Engineer: The target is a Dabb family protein from an Acidimicrobiia bacterium, possibly just one domain of it.

Target sequence: MIRHVVMFKFRDDADEAQRQAVHDAVATMPEATGVTEAYAIGPDLGLAEGNFDFAVVGDFADQEAYLTYRDHPEHKRIVFDIIRPAITDRAAIQFEIP

Starting minibinder: SEIAYILLRELVQKLGITDYTPFVEAWQKIKGIKSDEEQKKAYKKMFLEKYPKGKEYEDLLREVLKHASMKEIFALFEA

Folding the sequences together gives this model.
């Protein structure tokens, strides 16, 4: 199984409506792609200094399922149209889990 | 860069592009080319073959390519 982890930092000028739009767009990915096993997203809780602002954690049965998600037209659309204009930083990793 | 994203967004809007799959497919074909300059040359050819109306905005495409490497441009579609 593949675990995909992504974190964002929002732009200082991204208001609550824009941050909510990012959240809502990412939340559509399980239904739109149909390839997620587990999928958890949300804002940082503010429990430590230096944290990113938003996280996406998705589990996929295999590499093919992850690549279907990554390359999905709706995923590309939300990344380019919605996520990119709202953020300053991104960090991501994909790793194997049992 | 942010400048490359702004310019590319303008280009895709001018051409009415709503499906970004061709950008990902283009990267898979050119990422093995060792030189960024040669990658850009190959990409321009592929872009204009896919989007013939892009000839009307060739100056805008050139400006996008001035502000980022091909690797950086394709990273704009990843999250």

Analyst: All structures and outcomes here are computed predictions, not laboratory measurements.

Engineer: The first candidate changes L to K at position 76, in the binder's fifth helix, where leucine rests against target F80. How does it fare?

Analyst: It ranks worse, so the starting design remains the baseline. The complex can no longer be placed reliably. A charged side chain is probably a poor partner for that aromatic ring.

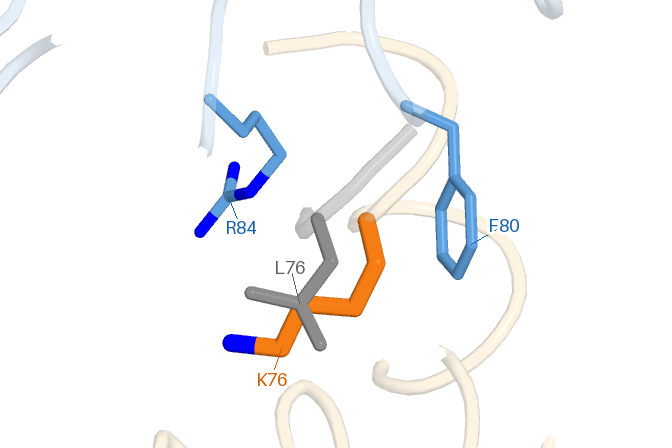
L to K at binder position 76 beside target F80 and R84, with the old side chain gray, the new one orange and target residues blue. Throughout, dashed lines are the polar contacts of just the one model drawn; some don't hold up in repeat predictions, and the text doesn't count them.

Engineer: What about K to L at position 44, in the third helix? That lysine has no lasting contact with the target.

Analyst: It scores level with the baseline and is not kept. Leucine makes no lasting contact either. Binder F77 gains contact with target K76, and binder E78 a backbone hydrogen bond to target R84, without evident benefit.

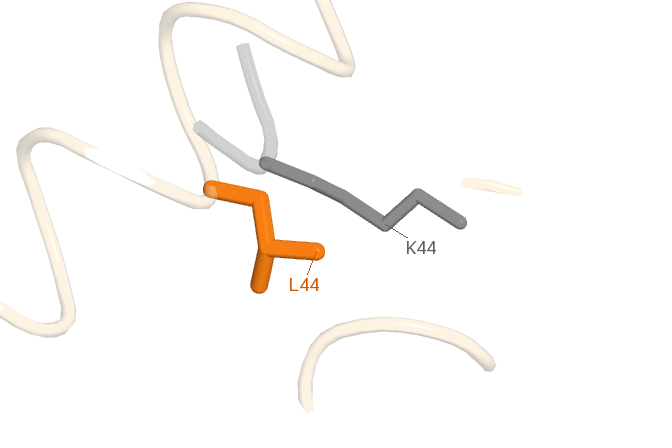
K to L at binder position 44, with no target residue near enough to draw.

Engineer: Suppose the leucine against target F80 becomes aromatic: L to F at position 76.

Analyst: That is predicted to be severely damaging, and no dependable binding arrangement emerges. Phenylalanine is hydrophobic too, so its bulk or shape may be the problem.

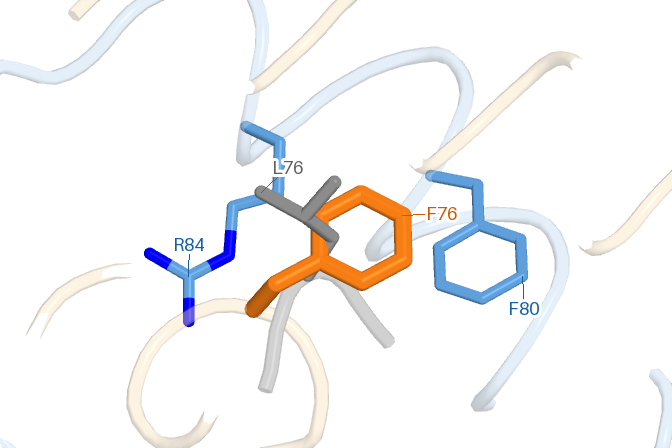
L to F at binder position 76, with target F80 and R84.

Engineer: Next is A to I at position 79, in the loop that ends the binder. Alanine makes a backbone hydrogen bond to target R90.

Analyst: This candidate ranks better and becomes the baseline. In place of that bond, isoleucine nestles against target V79, I83 and R90, probably covering a hydrophobic patch that alanine is too small to fill. Binder E78 also gains a salt bridge with target K76 and a backbone hydrogen bond to target R84.

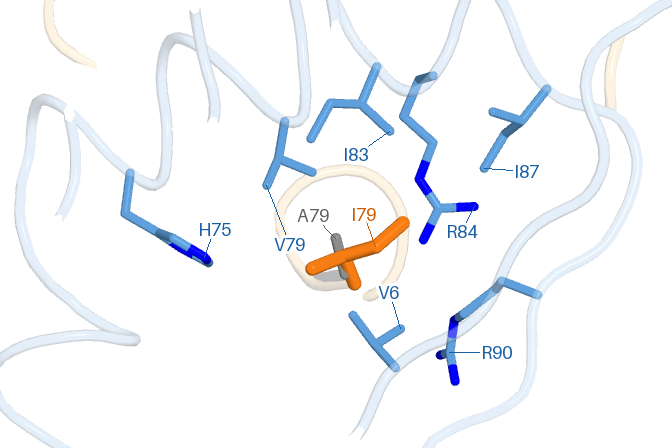
A to I at binder position 79, with target residues including V79, I83 and R90.

Engineer: And A to Y at position 75, in the fifth helix? Alanine's backbone hydrogen-bonds to target R84.

Analyst: The edit is predicted to be tolerated, but brings no gain and is dropped. Tyrosine keeps the same bond and adds no contact, suggesting that this position contributes through its backbone.

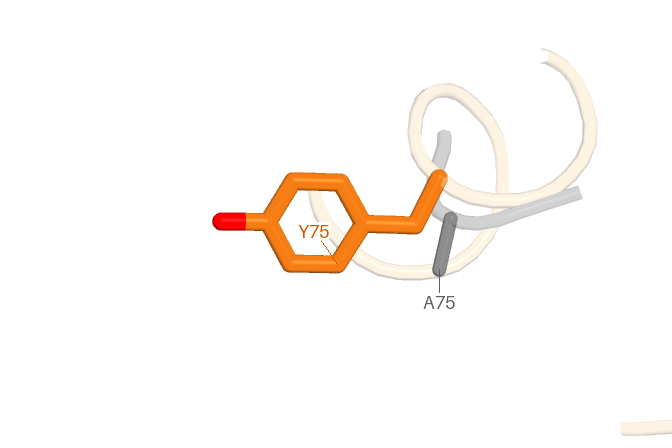
A to Y at binder position 75, with no target residue close enough to show.

Engineer: Consider L to S at position 76. In this baseline, leucine touches target F80 and makes a backbone hydrogen bond to target R84.

Analyst: The candidate is expected to be a weaker binder. Serine still touches F80, but the R84 bond disappears, as does the salt bridge between binder E2 and target R11. A small polar side chain probably covers the ring less well.

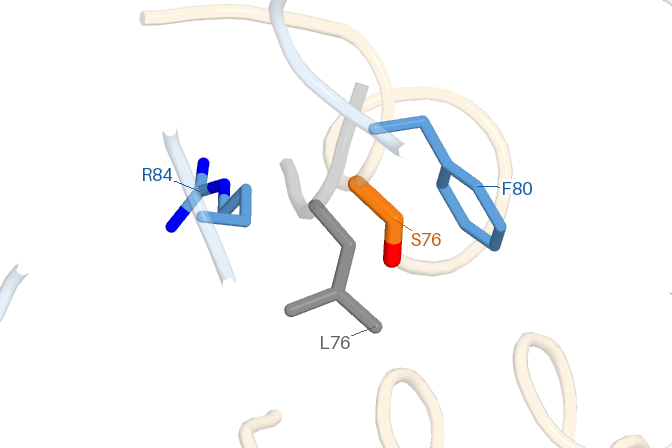
L to S at binder position 76, near target F80 and R84.

Engineer: How about L to V at position 76, replacing the same leucine between target F80 and R84?

Analyst: It ranks about the same, so leucine stays. Valine keeps the F80 contact without the R84 bond. Binder Y20, T21 and V24 now reach target P73, while Y20 loses target D81 and binder E2 loses its salt bridge. Taken together, the variants suggest that position 76 suits a medium-sized aliphatic side chain.

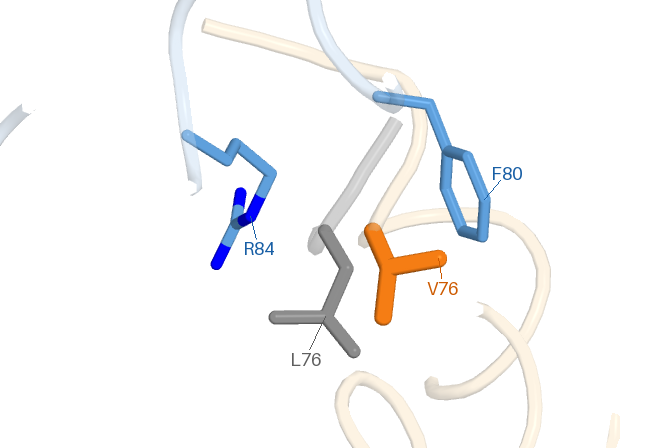
L to V at binder position 76, alongside target F80 and R84.

Engineer: What does I to N at position 79 do? Isoleucine lies against target V79, I83 and R90.

Analyst: It scores below the baseline. Asparagine touches V79 and hydrogen-bonds to R90 through both backbone and side chain, but leaves I83. Binder T21 and V24 gain target P73, while the E2 salt bridge and the backbone bonds from binder F77 and E78 vanish. The new polar contacts apparently cannot replace hydrophobic burial.

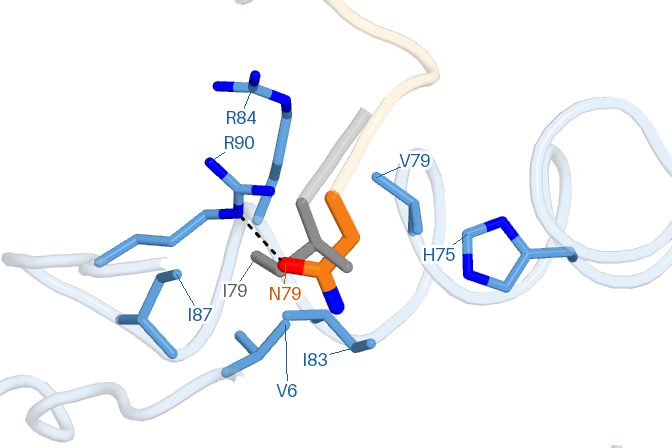
I to N at binder position 79, with target residues including V79, I83 and R90.

Engineer: In the second helix we have W to K at position 27. The tryptophan has no persistent target contact.

Analyst: The candidate is superior by the score and takes over as the baseline. Lysine ends up near target R70, another positive charge, which would ordinarily be unfavorable. The contacts do not explain this gain.

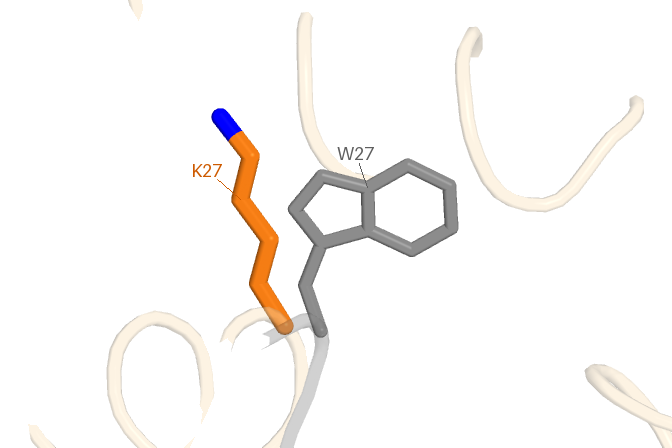
W to K at binder position 27, with no target residue within drawing range.

Engineer: Take F to L at position 77, in the fifth helix. Phenylalanine presses against target K76 and F80, and its backbone hydrogen-bonds to K76.

Analyst: It ranks far worse, and the position of the binder becomes uncertain. Hydrophobicity alone seems insufficient here. The flat ring may be needed to fit against F80 and the lysine's carbon chain.

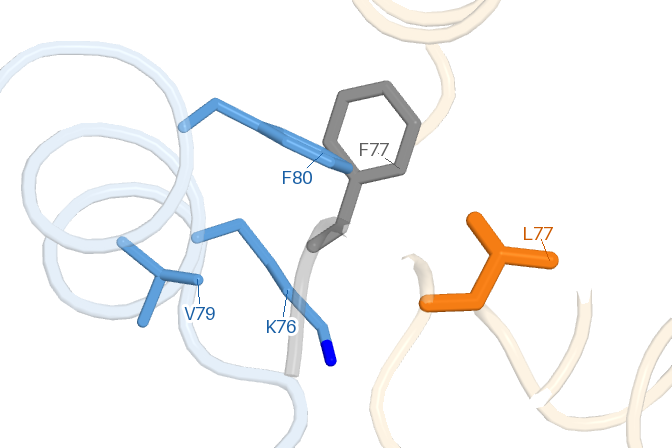
F to L at binder position 77, with target K76, V79 and F80.

Engineer: And F to D at position 77, replacing that same ring against target K76 and F80?

Analyst: That is inferior by the score, so phenylalanine stays. Aspartate touches target K76 and V79 and forms a salt bridge with K76, but leaves F80. Contacts shift elsewhere too: binder K27 pairs with target D71, while binder Y5 loses target P85 and binder A75 its bond to target R84. Charge pairing may offset only part of the ring's loss.

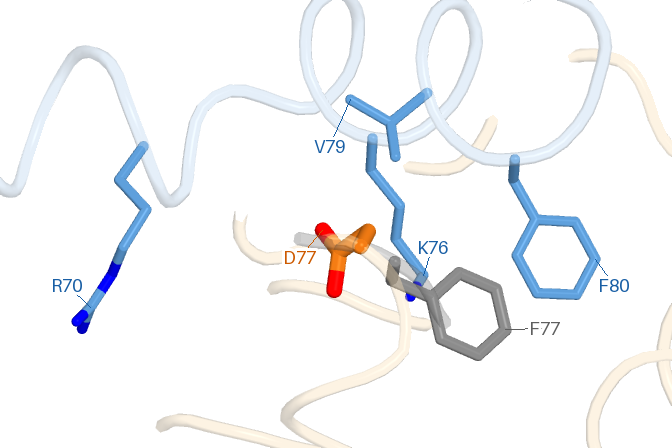
F to D at binder position 77, with target R70, K76, V79 and F80.

Engineer: What happens with V to A at position 24, in the second helix? Valine touches target D71 and K76.

Analyst: The ranking is essentially unchanged, and valine is retained. Alanine touches only K76, so valine's extra bulk and its D71 contact appear to add little.

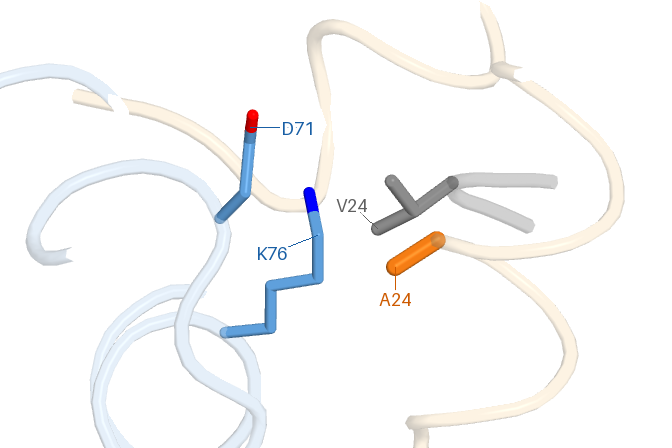
V to A at binder position 24, with target D71 and K76.

Engineer: Now I to A at position 79, restoring the original residue where isoleucine meets target V79, I83 and R90.

Analyst: The candidate scores far below the baseline. Alanine reaches only V79, and binder E78 loses its salt bridge with target K76. This supports the idea that the patch needs a substantial hydrophobic side chain.

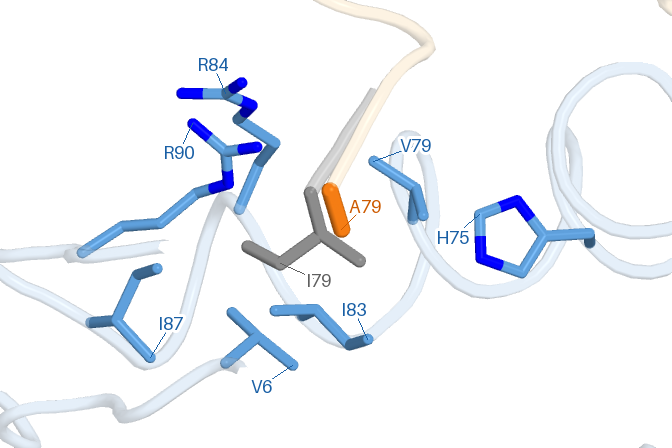
I to A at binder position 79, with target residues including V79, I83 and R90.

Engineer: What about V to S at position 24, again replacing the valine beside target D71 and K76?

Analyst: It is predicted to be advantageous and becomes the baseline. Serine hydrogen-bonds to K76, although binder E78 loses its salt bridge to that lysine. Since shrinking to alanine makes no difference, the hydroxyl is the likely source of the gain.

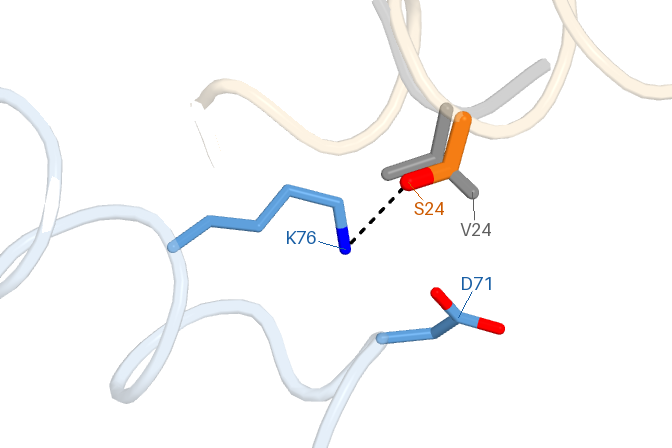
V to S at binder position 24, next to target D71 and K76.

Engineer: In the first helix, valine contacts target F80. How does V to F at position 12 compare?

Analyst: It ranks worse. Phenylalanine still touches F80 and gains no other partner. The contacts give no clear cause, though a second ring could crowd a spot that several binder side chains already share.

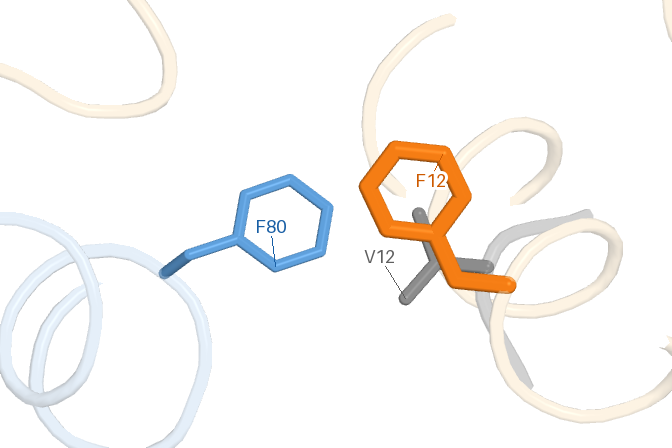
V to F at binder position 12, with target F80.

Engineer: Then there is Y to W at position 20, in the second helix. Tyrosine lies against target K76, R77, F80 and D81, and hydrogen-bonds to D81.

Analyst: This is expected to be a much weaker binder. Tryptophan keeps K76, R77 and F80 and adds target P73, but loses D81 entirely. Binder S24 gains a bond to the backbone of target D71, and the E2 salt bridge disappears. Tyrosine's hydroxyl and narrower ring probably suit this partly charged surface better.

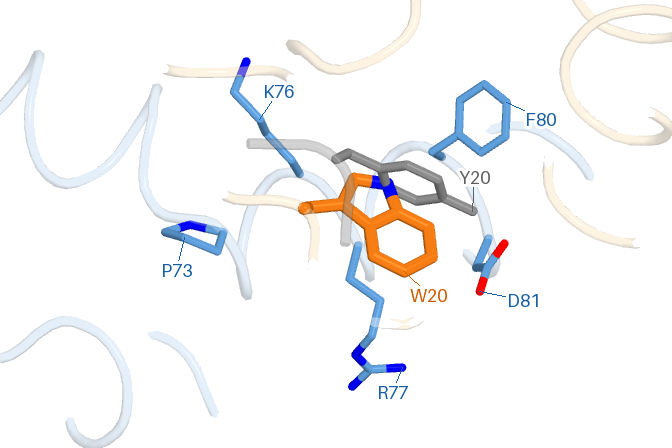
Y to W at binder position 20, with target P73, K76, R77, F80 and D81.

Engineer: And I to F at position 79, where isoleucine sits against target V79, I83 and R90?

Analyst: It scores below the baseline, so isoleucine stays. Phenylalanine keeps those partners and also reaches target V6, R84 and I87, while binder E2 loses its salt bridge with target R11. The larger ring may nudge the binder out of position despite touching more of the target.

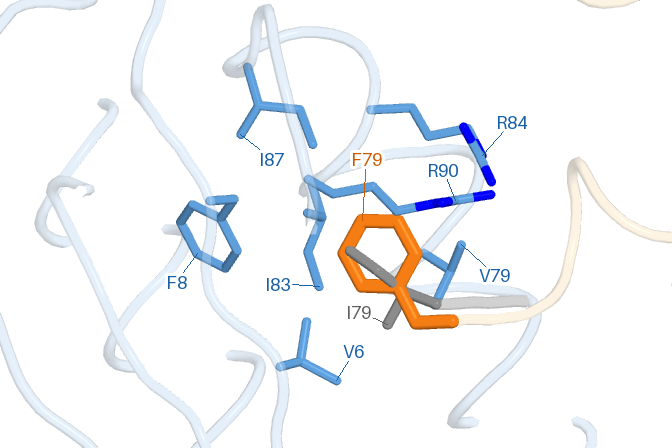
I to F at binder position 79, with target V6, F8, V79, I83, R84, I87 and R90.

Engineer: Which design is best overall?

Analyst: The one carrying A to I at position 79, W to K at position 27 and V to S at position 24. It ranks far better than the start, and its interface is predicted with confidence.

Final sequence: SEIAYILLRELVQKLGITDYTPFSEAKQKIKGIKSDEEQKKAYKKMFLEKYPKGKEYEDLLREVLKHASMKEIFALFEI

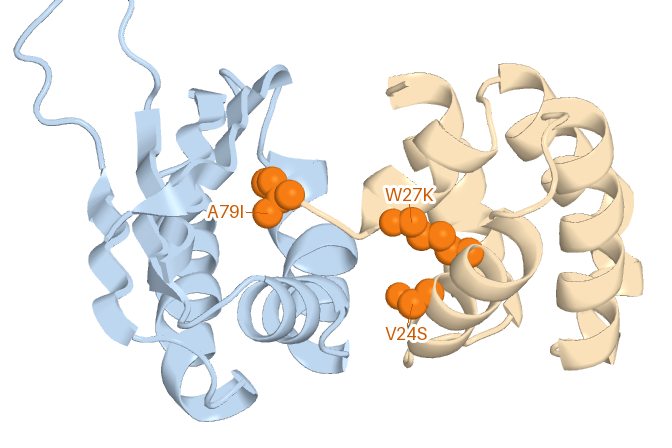
The final complex, with the target pale blue, the binder pale orange and the side chains that differ from the start as orange spheres.

Engineer: So what does this target want from a binder?

Analyst: The predictions favor a snug hydrophobic cluster around target F80, supplied by binder Y5, L8, R9, V12, Y20, L76 and F77. Position 76 suits leucine or valine, position 77 phenylalanine, and position 20 a tyrosine that also bonds to target D81. At position 79, isoleucine against target V79, I83 and R90 ranks above the smaller, polar and aromatic alternatives tried.

Around that core, they favor a small hydroxyl-bearing residue at binder position 24 facing target K76, and lysine over tryptophan at 27, for unclear reasons. The best model also has backbone bonds from binder positions 75, 76 and 78 to target R84, and salt bridges from binder E2 and E78 to target R11 and R70, respectively.

The edits to avoid, by these predictions, are larger rings at binder positions 12, 20, 76 and 79, removal of the ring at 77, and polar replacements at 76 and 79, even when they bring new contacts.